The starting design is an antibody Fv set against the AraC-type arabinose-binding/dimerisation domain of a Myxococcales protein.

Target: MTMEIAVLHRAACATVVDYRCRARPGDPAVEERHRDLSLSYVRRGSFGYRSRGAAHELVAGATLVGHAGEAYRCTHDHHGGGDECLSFQFSADALEALGAAPRPWPA

Starting design: VH: EVQLVESGGGLVQPGGSLRLSCAASGFTISLYGMTWVRQAPGKGLEWIGYIGSYLGRAYYASWAKSRSTISRDTSKNTVYLQMGSLRAEDMAVYYCARELYGNYYELDAWGQGTTVTVSS VL: AIRMTQSPSSFSASTGDRVTITCQASESVYVYLSWYQQKPGKAPKLLIYYASILQSGVPSRFSGSGSGTDFTLTISSLQPEDFATYYCAQDYNYYSRARVFGGGTKVEIK

Predicted structure:
């Protein structure tokens, strides 16, 4: 799997990252796991996303919440290849500092 | 230019303590996780702990937790390591390093290290 | 705690050789694995993170691969400046997991 990662902006509570994936149809899906809470937006392209037994097709305009420790797979079998995502990656200690009242992140 | 400079090393006696400083320049430590790693003579790298970028909370390896304190002074752009109850196995070069924040806890900048010698 | 095992612990090689170093985790670290280079008397230098992504300024002869428990660092054509010790490190720091380095692999001049 080929992935390019660029940090676009850094703040104490979060890092804004540009993910560019050049996976092709037929590339093997690899199980991955979110390390931190993240909110990602698909800017271009598309990919399959599987987590907790559910499968989703994420296209440009889709939003994905990655929960720390959650396993997932990205698949590319039904897609033209490649995607670009803008991701907000939160640190382990950032949620308390954001004054996060106990409310869930939207899915 | 990103630089990290450790200081405070030297000779200590068993049962004593170390107080190390890591002065950062070229970046603001409150935007990065900061990590301490040590290396005993002829041995590999050993993670000690880190301090988070936003709240400044410190996290430690299980072996270090009971006798170590990692702290920072953002006004001096400096990170500190205090470790007590020193033993011969604590003889090492002590490095500080900068973490990539978010999904990347990689150590992309390191200091030159400061040597702590524990008399036998 | 996750243990990281590197192989081999050392070996001799010549300039121009293709060199492969392996790292095995005792449980899955997914893609959260970094590689570092250290020369004697110097601090480690980050080469690769996220298992396969080259750090800026690192020559393209270095590459990383793997996921889960088995990882490989490859130097496609060894250069004189590549004689050093190489460390893997798991970067999966979820819920207070300790960060762990591999034991290192020393690449020596034959």
């Amino acid at each position: 799997m080929t992935m390019e990662i660029a940090v676009l902006h850094r703040a104490a509570c979060a890092t804004v990252v540009d993910y560019r994936c050049r996976a092709r149809p037929g590339d093997p899906a690899v199980e991955e796991r979110h390390r931190d809470l993240s909110l990602s937006y698909v800017r271009r392209g598309s990919f399959g996303y599987r987590s907790r037994g559910a499968a989703h097709e994420l296209v440009a305009g889709a939003t994905l919440v990655g929960h720390a420790g959650e396993a997932y797979r990205c698949t590319h079998d039904h897609h033209g290849g490649g995607d670009e995502c803008l991701s907000f990656q939160f640190s382990a200690d950032a949620l308390e500092a954001l004054g996060a009242a106990p409310r869930p992140w939207p899915a | 230019e990103v630089q990290l400079v450790e200081s405070g090393g030297g000779l200590v006696q068993p049962g004593g303590s170390l107080r190390l400083s890591c002065a950062a320049s070229g970046f603001t430590i409150s935007l990065y996780g900061m990590t301490w790693v040590r290396q005993a003579p002829g041995k590999g790298l050993e993670w000690i702990g880190y301090i988070g970028s936003y709240l400044g909370r410190a996290y430690y390896a299980s072996w270090a937790k009971s006798r170590s304190t990692i702290s920072r002074d953002t006004s001096k752009n400096t990170v500190y390591l205090q470790m007590g109850s020193l033993r011969a196995e604590d003889m090492a070069v002590y490095y500080c390093a900068r973490e990539l924040y978010g999904n990347y806890y990689e150590l992309d900048a390191w200091g030159q290290g400061t040597t702590v010698t524990v008399s036998s | 705690a996750i243990r990281m095992t590197q192989s081999p612990s050392s070996f001799s090689a010549s300039t121009g050789d293709r060199v492969t170093i392996t790292c095995q985790a005792s449980e899955s670290v997914y893609v959260y694995l970094s590689w570092y280079q250290q020369k004697p008397g110097k601090a480690p230098k980050l080469l690769i993170y996220y298992a396969s992504i080259l750090q800026s300024g690192v020559p393209s002869r270095f590459s990383g691969s793997g996921s889960g428990t088995d990882f490989t660092l490859t130097i496609s054509s060894l250069q004189p400046e590549d004689f050093a010790t190489y460390y893997c490190a798991q970067d999966y720091n979820y819920y207070s997991r300790a960060r762990v380095f591999g034991g290192g692999t020393k690449v020596e001049i034959k």

Numbering is sequential along each chain. Below, binder residues carry a chain name, and residues without one belong to the target. All structures and effects are computational: a prediction, not an assay, decides each outcome.

Heavy-chain CDR1 lies on Arg10 and Ala11, while heavy-chain CDR2 reaches Ala12 and the helix holding Asp93, Glu96 and Ala97. Heavy-chain CDR3 meets Arg35 and Asp36. The light chain covers Glu31, Glu32, Arg33 and Arg35, with its CDR2 on Met3 and Ile5.

## Candidate 1

Heavy-chain N103D with light-chain Y95S is predicted to bind far worse than the starting design. No reliable pose emerges. Heavy-chain Asn103 grazes Arg35, Asp36 and Gln89, so an acid there might repel Asp36. Light-chain Tyr95 has no stable contact to explain its part.

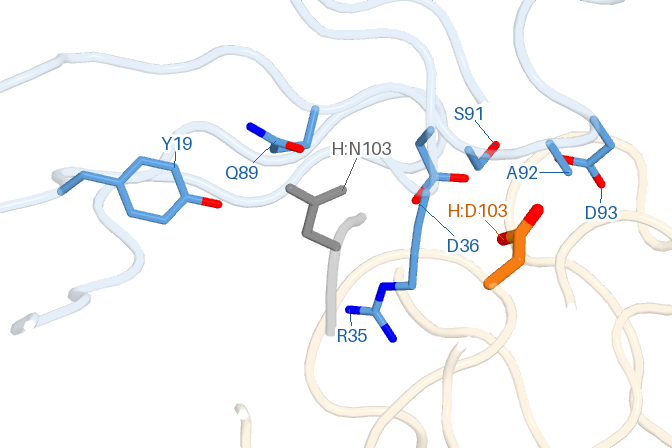
Heavy-chain N103D laid onto the earlier pose near Arg35, Asp36 and Gln89, with the old side chain gray, the new one orange and target residues blue. Here and below, any dashes link polar atoms that lie close in one sampled model; the discussion ignores those that don't recur across predictions.

## Candidate 2

Heavy-chain G56D and Y105F make a poorer predicted binder, with an uncertain pose. Phenylalanine lacks the hydroxyl that heavy-chain Tyr105 offers Asp36, and the new aspartate replaces a glycine beside the acidic Asp93. Either could hurt.

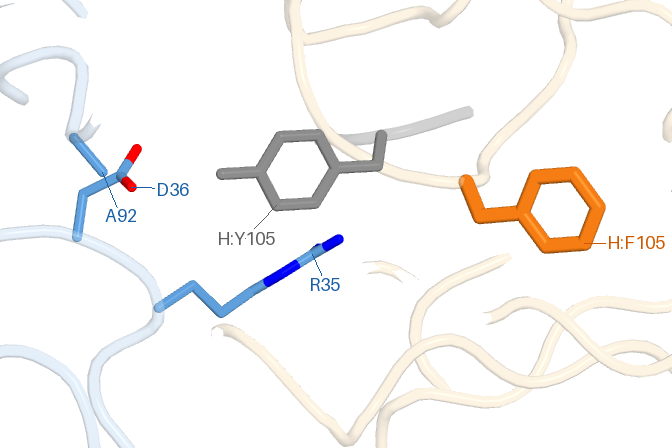
Heavy-chain Y105F with Arg35 and Asp36.

## Candidate 3

With heavy-chain L31I and Y101P, the design underperforms in silico. It cannot be placed confidently. Heavy-chain Leu31 rests on Arg10 and Ala11, and heavy-chain Tyr101 only brushes Arg10 and Thr15. Altered branching could spoil the first contact, or proline could constrain CDR3.

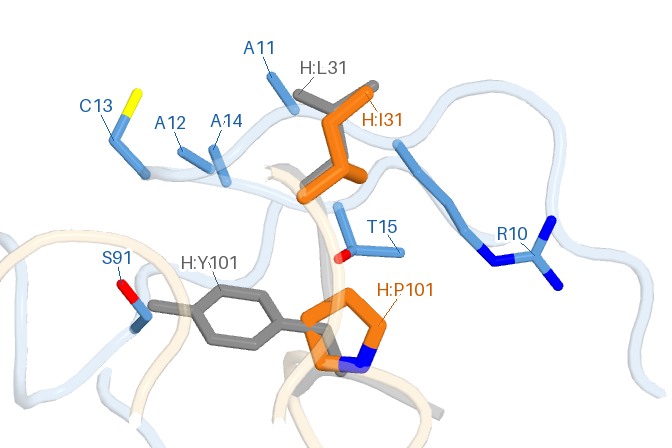
Heavy-chain Y101P and L31I near Arg10, Ala11 and Thr15.

## Candidate 4

Heavy-chain S53T and L55T give a better predicted binder. Heavy-chain Thr53 retains serine's hydrogen bond to the Ala12 backbone and adds one from its own backbone to Asp93. Heavy-chain Thr55 keeps its backbone bond to Asp93 but gives up leucine's packing on Asp93 and Ala97. Small polar residues may help this loop settle around the carboxylate. Both mutations carry forward.

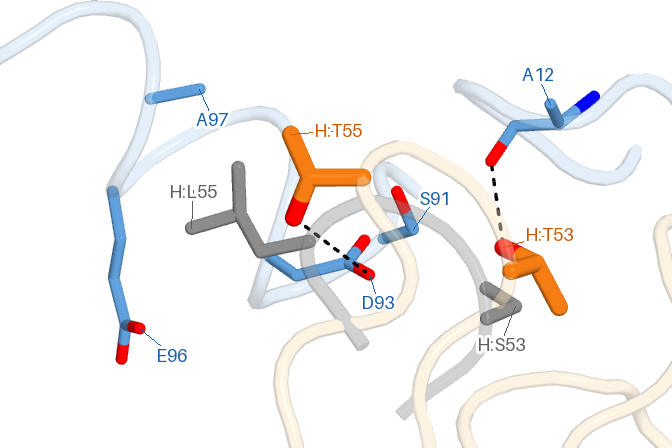
Heavy-chain S53T and L55T with Ala12, Asp93 and Ala97.

## Candidate 5

Adding heavy-chain Y101G and light-chain I53L yields a design predicted to bind far better than the best design so far. Heavy-chain Tyr101 has by now come to lie on Ile5 and Val7, whereas glycine just skims Arg10. Light-chain Leu53 touches Ile5, as isoleucine does.

Elsewhere, heavy-chain Asn103 gains hydrogen bonds to the Asp36 backbone and Gln89, and heavy-chain Tyr104 gains one to Tyr19. The salt bridge from heavy-chain Glu106 to Arg35 goes, as does light-chain Tyr50's contact with Ile5. Glycine may let CDR3 reseat, though neither mutation is tested alone. Both are kept.

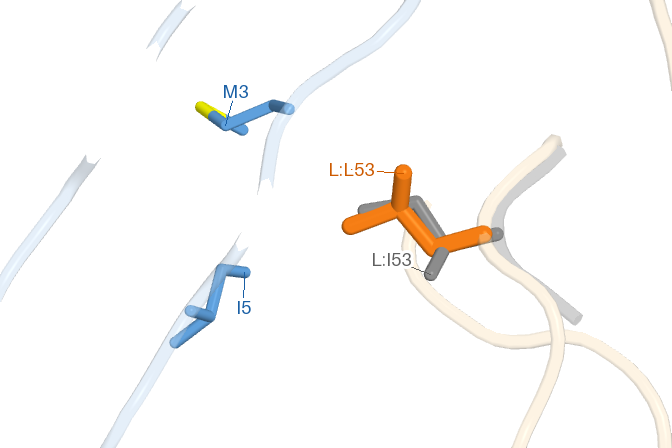
Light-chain I53L beside Met3 and Ile5.

## Candidate 6

Heavy-chain L31Y plus light-chain Y30I is a much poorer predicted binder. Heavy-chain Tyr31 extends leucine's contacts to Ala12, but light-chain Ile30 loses tyrosine's packing on Glu31 and its hydrogen bond to Arg33. A flat ring may cover these long charged side chains better.

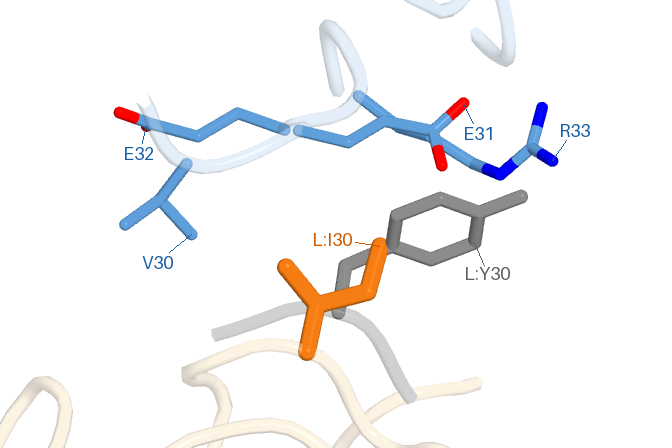
Light-chain Y30I against Glu31, Glu32 and Arg33.

## Candidate 7

Heavy-chain Y54A with light-chain Y30F outperforms the best design so far in silico. Heavy-chain Ala54 sheds contacts with Ala12, Cys13, Ala94 and Ala97 while holding on to Asp93. Heavy-chain Thr55 now packs against Asp93, Glu96 and Ala97, perhaps because the bulky neighbour is gone. Light-chain Phe30 still covers Glu31, Glu32 and Arg33 without the hydrogen bond, suggesting that the ring matters more than the hydroxyl. Both mutations stay.

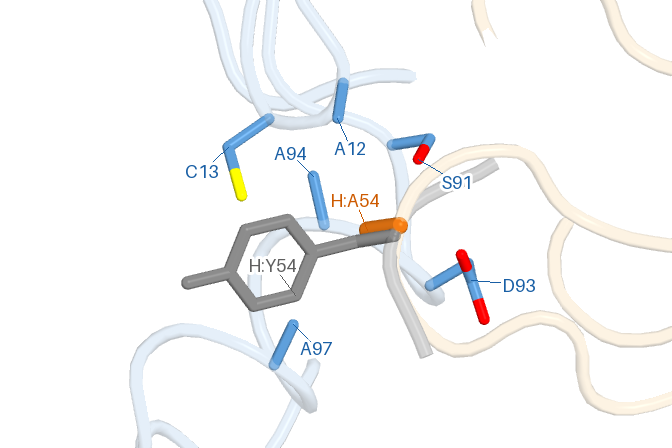
Heavy-chain Y54A near Ala12, Cys13, Asp93, Ala94 and Ala97.

## Candidate 8

The reversions heavy-chain T53S and light-chain L53I are together predicted to bind worse. Serine loses threonine's hydrogen bond to the Ala12 backbone. Isoleucine touches Met1, Met3 and Ile5 where leucine now touches only Met3, but light-chain Tyr50 comes off Met3. Serine makes that Ala12 bond in the starting design, so its loss probably depends on context.

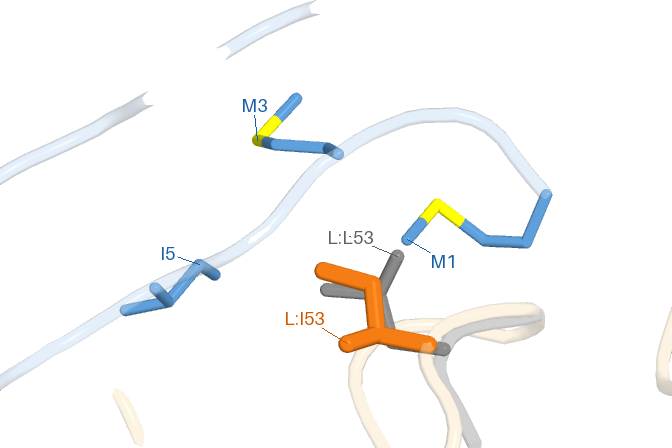
Light-chain L53I with Met1, Met3 and Ile5.

## Candidate 9

Heavy-chain A54I and light-chain R97D underperform by a wide margin in silico. Isoleucine packs on Ala94 and Ala97 instead of Asp93, and the pose shifts, costing heavy-chain CDR1 contacts with Arg10 and Ala11. Aspartate loses arginine's faint contact with Asp36 and Ser91. Crowding at the helix and repulsion from Asp36 are both plausible.

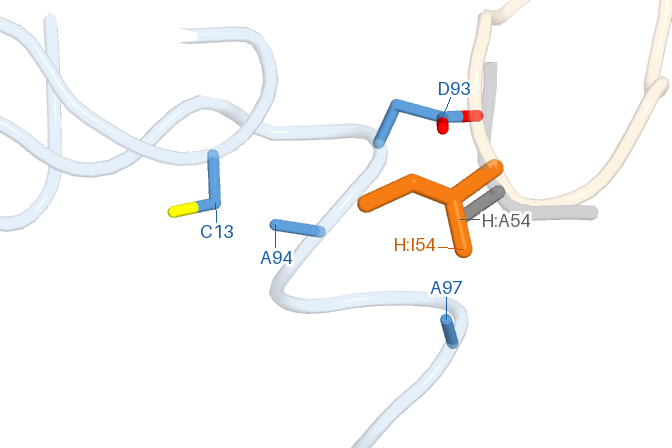
Heavy-chain A54I near Asp93, Ala94 and Ala97, with the old binder laid onto the new pose.

## Candidate 10

Pairing heavy-chain Y105H with light-chain R97S produces a far poorer predicted binder. Histidine still hydrogen-bonds to Asp36 but no longer packs on it, and serine makes no lasting contact. Heavy-chain Asn103 also loses bonds to Arg35 and the Asp36 backbone. Light-chain Arg97 may matter more than its slight contact suggests, although neither replacement is isolated.

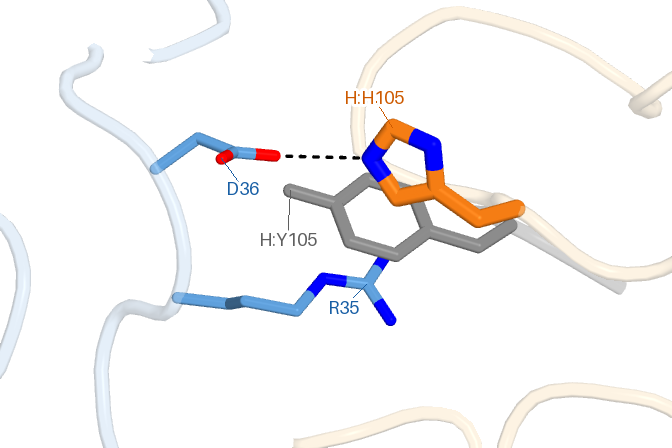
Heavy-chain Y105H with Arg35 and Asp36.

## Candidate 11

Heavy-chain Y32D and G56I are predicted to bind much worse. The pose is unresolved. Heavy-chain Tyr32 both packs on Arg10 and hydrogen-bonds to it, which a short aspartate may be unable to match. Isoleucine also adds bulk near Asp93, in a loop that may need glycine's flexibility.

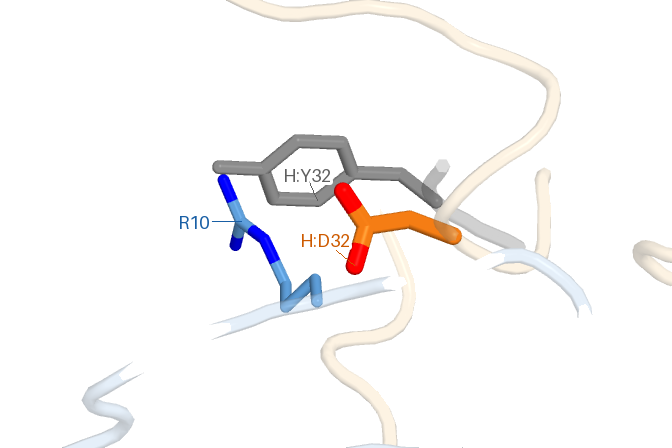
Heavy-chain Y32D beside Arg10.

## Candidate 12

In silico, heavy-chain L31K with light-chain F30Y underperforms badly. The pose moves: lysine leaves Arg10 and Ala11 and merely grazes Ala12, while light-chain Tyr30 lands on Met3, Tyr19 and Glu32. Since earlier designs accommodate that tyrosine, a positive charge beside Arg10 is the likelier cause, though unproven.

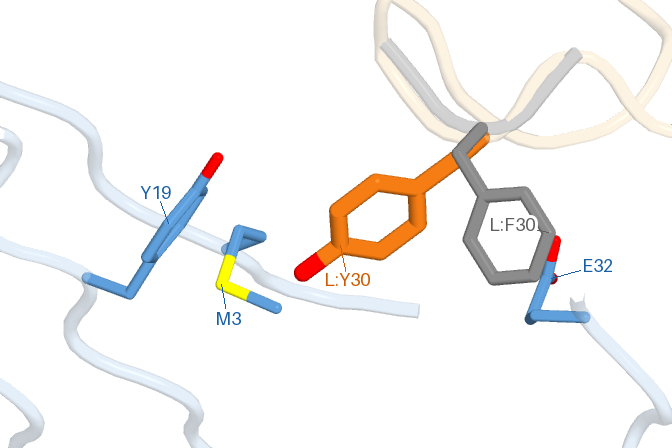
Light-chain F30Y near Met3, Tyr19 and Glu32, with the old binder laid onto the new pose.

## Candidate 13

Light-chain L53I and Y92M result in a poorer predicted binder. Isoleucine contacts Ile5 rather than Met3. Methionine preserves tyrosine's packing on Trp105, but the side-chain hydrogen bond to Arg33 and the backbone bond to Trp105 disappear. Hydrophobic contact alone may not be enough here.

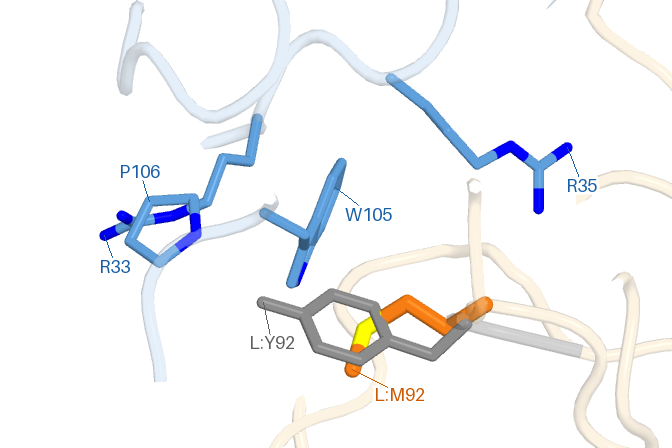
Light-chain Y92M with Arg33 and Trp105.

## Candidate 14

With light-chain D91Y and N93W, the Fv is predicted to bind far worse. Tyrosine packs on Arg35, replacing aspartate's salt bridge and backbone hydrogen bond. Tryptophan rests on Trp105, which asparagine hardly reaches. Heavy-chain Tyr104 also loses its bond to Tyr19. The added aromatic surface apparently cannot repay the lost polar contacts.

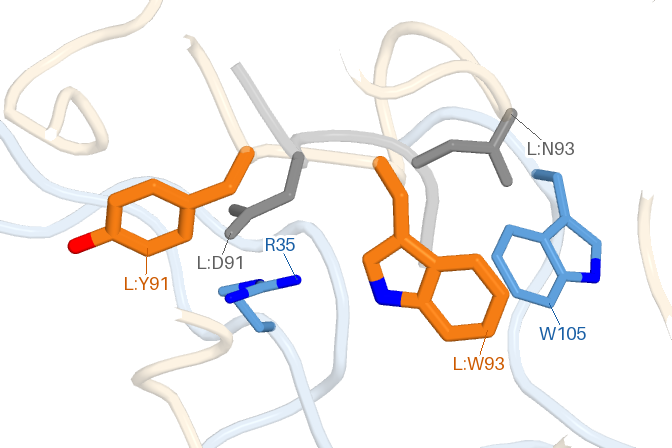
Light-chain N93W and D91Y with Arg35 and Trp105.

## Candidate 15

Heavy-chain L100V plus light-chain Y32W greatly underperforms in silico. Valine packs on Arg10 but loses leucine's backbone hydrogen bond to it. Tryptophan spreads over Arg33, Arg35 and Trp105 without tyrosine's bond to the Arg33 backbone. The pose shifts and heavy-chain CDR1 loses contacts with Arg10 and Ala11, possibly because the larger ring needs more room.

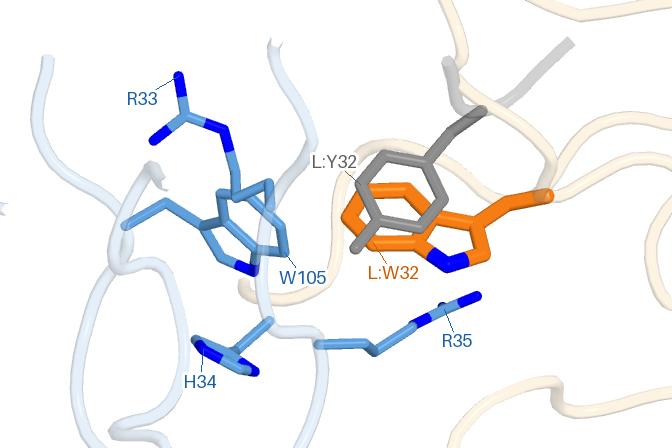
Light-chain Y32W among Arg33, Arg35 and Trp105.

## Candidate 16

Heavy-chain Y32E with light-chain Y50F is a far poorer predicted binder. Despite its complementary charge, glutamate fails to take over tyrosine's hold on Arg10. Phenylalanine cannot make light-chain Tyr50's hydrogen bond to Glu32, and in a shifted pose it lies on Val7 and Val17 instead of Met3. Both tyrosines may help fix the binder's orientation.

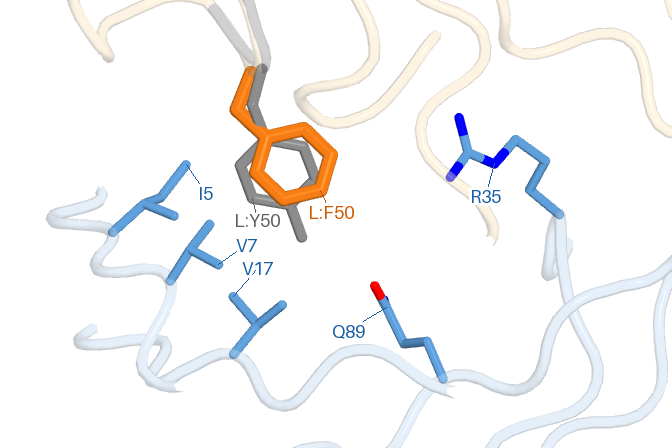
Light-chain Y50F near Val7 and Val17, with the old binder laid onto the new pose.

## What the predictions favor

The best design overall is candidate 7, which has a confidently modelled interface and is predicted to bind far better than the start. It carries heavy-chain S53T, Y54A, L55T and Y101G, and light-chain Y30F and I53L.

Final design: VH: EVQLVESGGGLVQPGGSLRLSCAASGFTISLYGMTWVRQAPGKGLEWIGYIGTATGRAYYASWAKSRSTISRDTSKNTVYLQMGSLRAEDMAVYYCARELGGNYYELDAWGQGTTVTVSS VL: AIRMTQSPSSFSASTGDRVTITCQASESVFVYLSWYQQKPGKAPKLLIYYASLLQSGVPSRFSGSGSGTDFTLTISSLQPEDFATYYCAQDYNYYSRARVFGGGTKVEIK

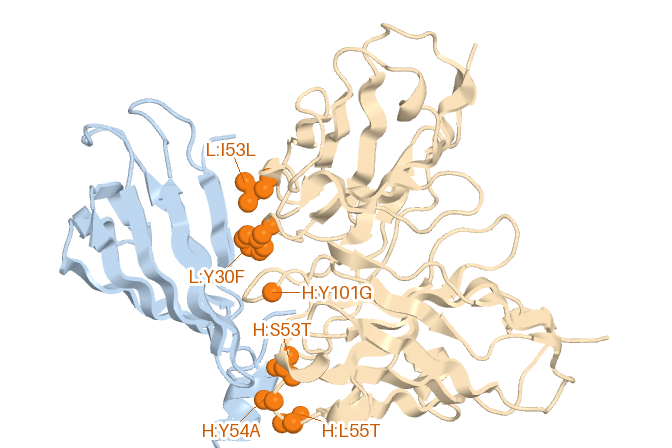
The final complex, with the target pale blue, the binder pale orange and side chains that differ from the start as orange spheres.

Every mutation comes in a pair, so single-position preferences are inferences. Around Asp93, the predictions favor a compact heavy-chain CDR2 of Thr53, Ala54, Thr55 and Gly56, with heavy-chain Arg57 pairing with Glu96. At Arg10, they favor heavy-chain Leu31 and Tyr32 for packing and hydrogen bonding.

Arg35 and Asp36 appear to want precise polar partners: light-chain Asp91 and heavy-chain Asn103 and Tyr105, helped by a flexible heavy-chain Gly101. The stretch from Glu31 to Arg33 suits a ring at light-chain position 30 and hydrogen bonds from light-chain Tyr32, Tyr50 and Tyr92. Light-chain Leu53 is preferred beside Met3.

The predictions argue against bulk near the Asp93 helix, new acids near Asp36 or Asp93, charged replacements in heavy-chain CDR1, and trading hydrogen bonds or the Arg35 salt bridge for larger aromatic rings.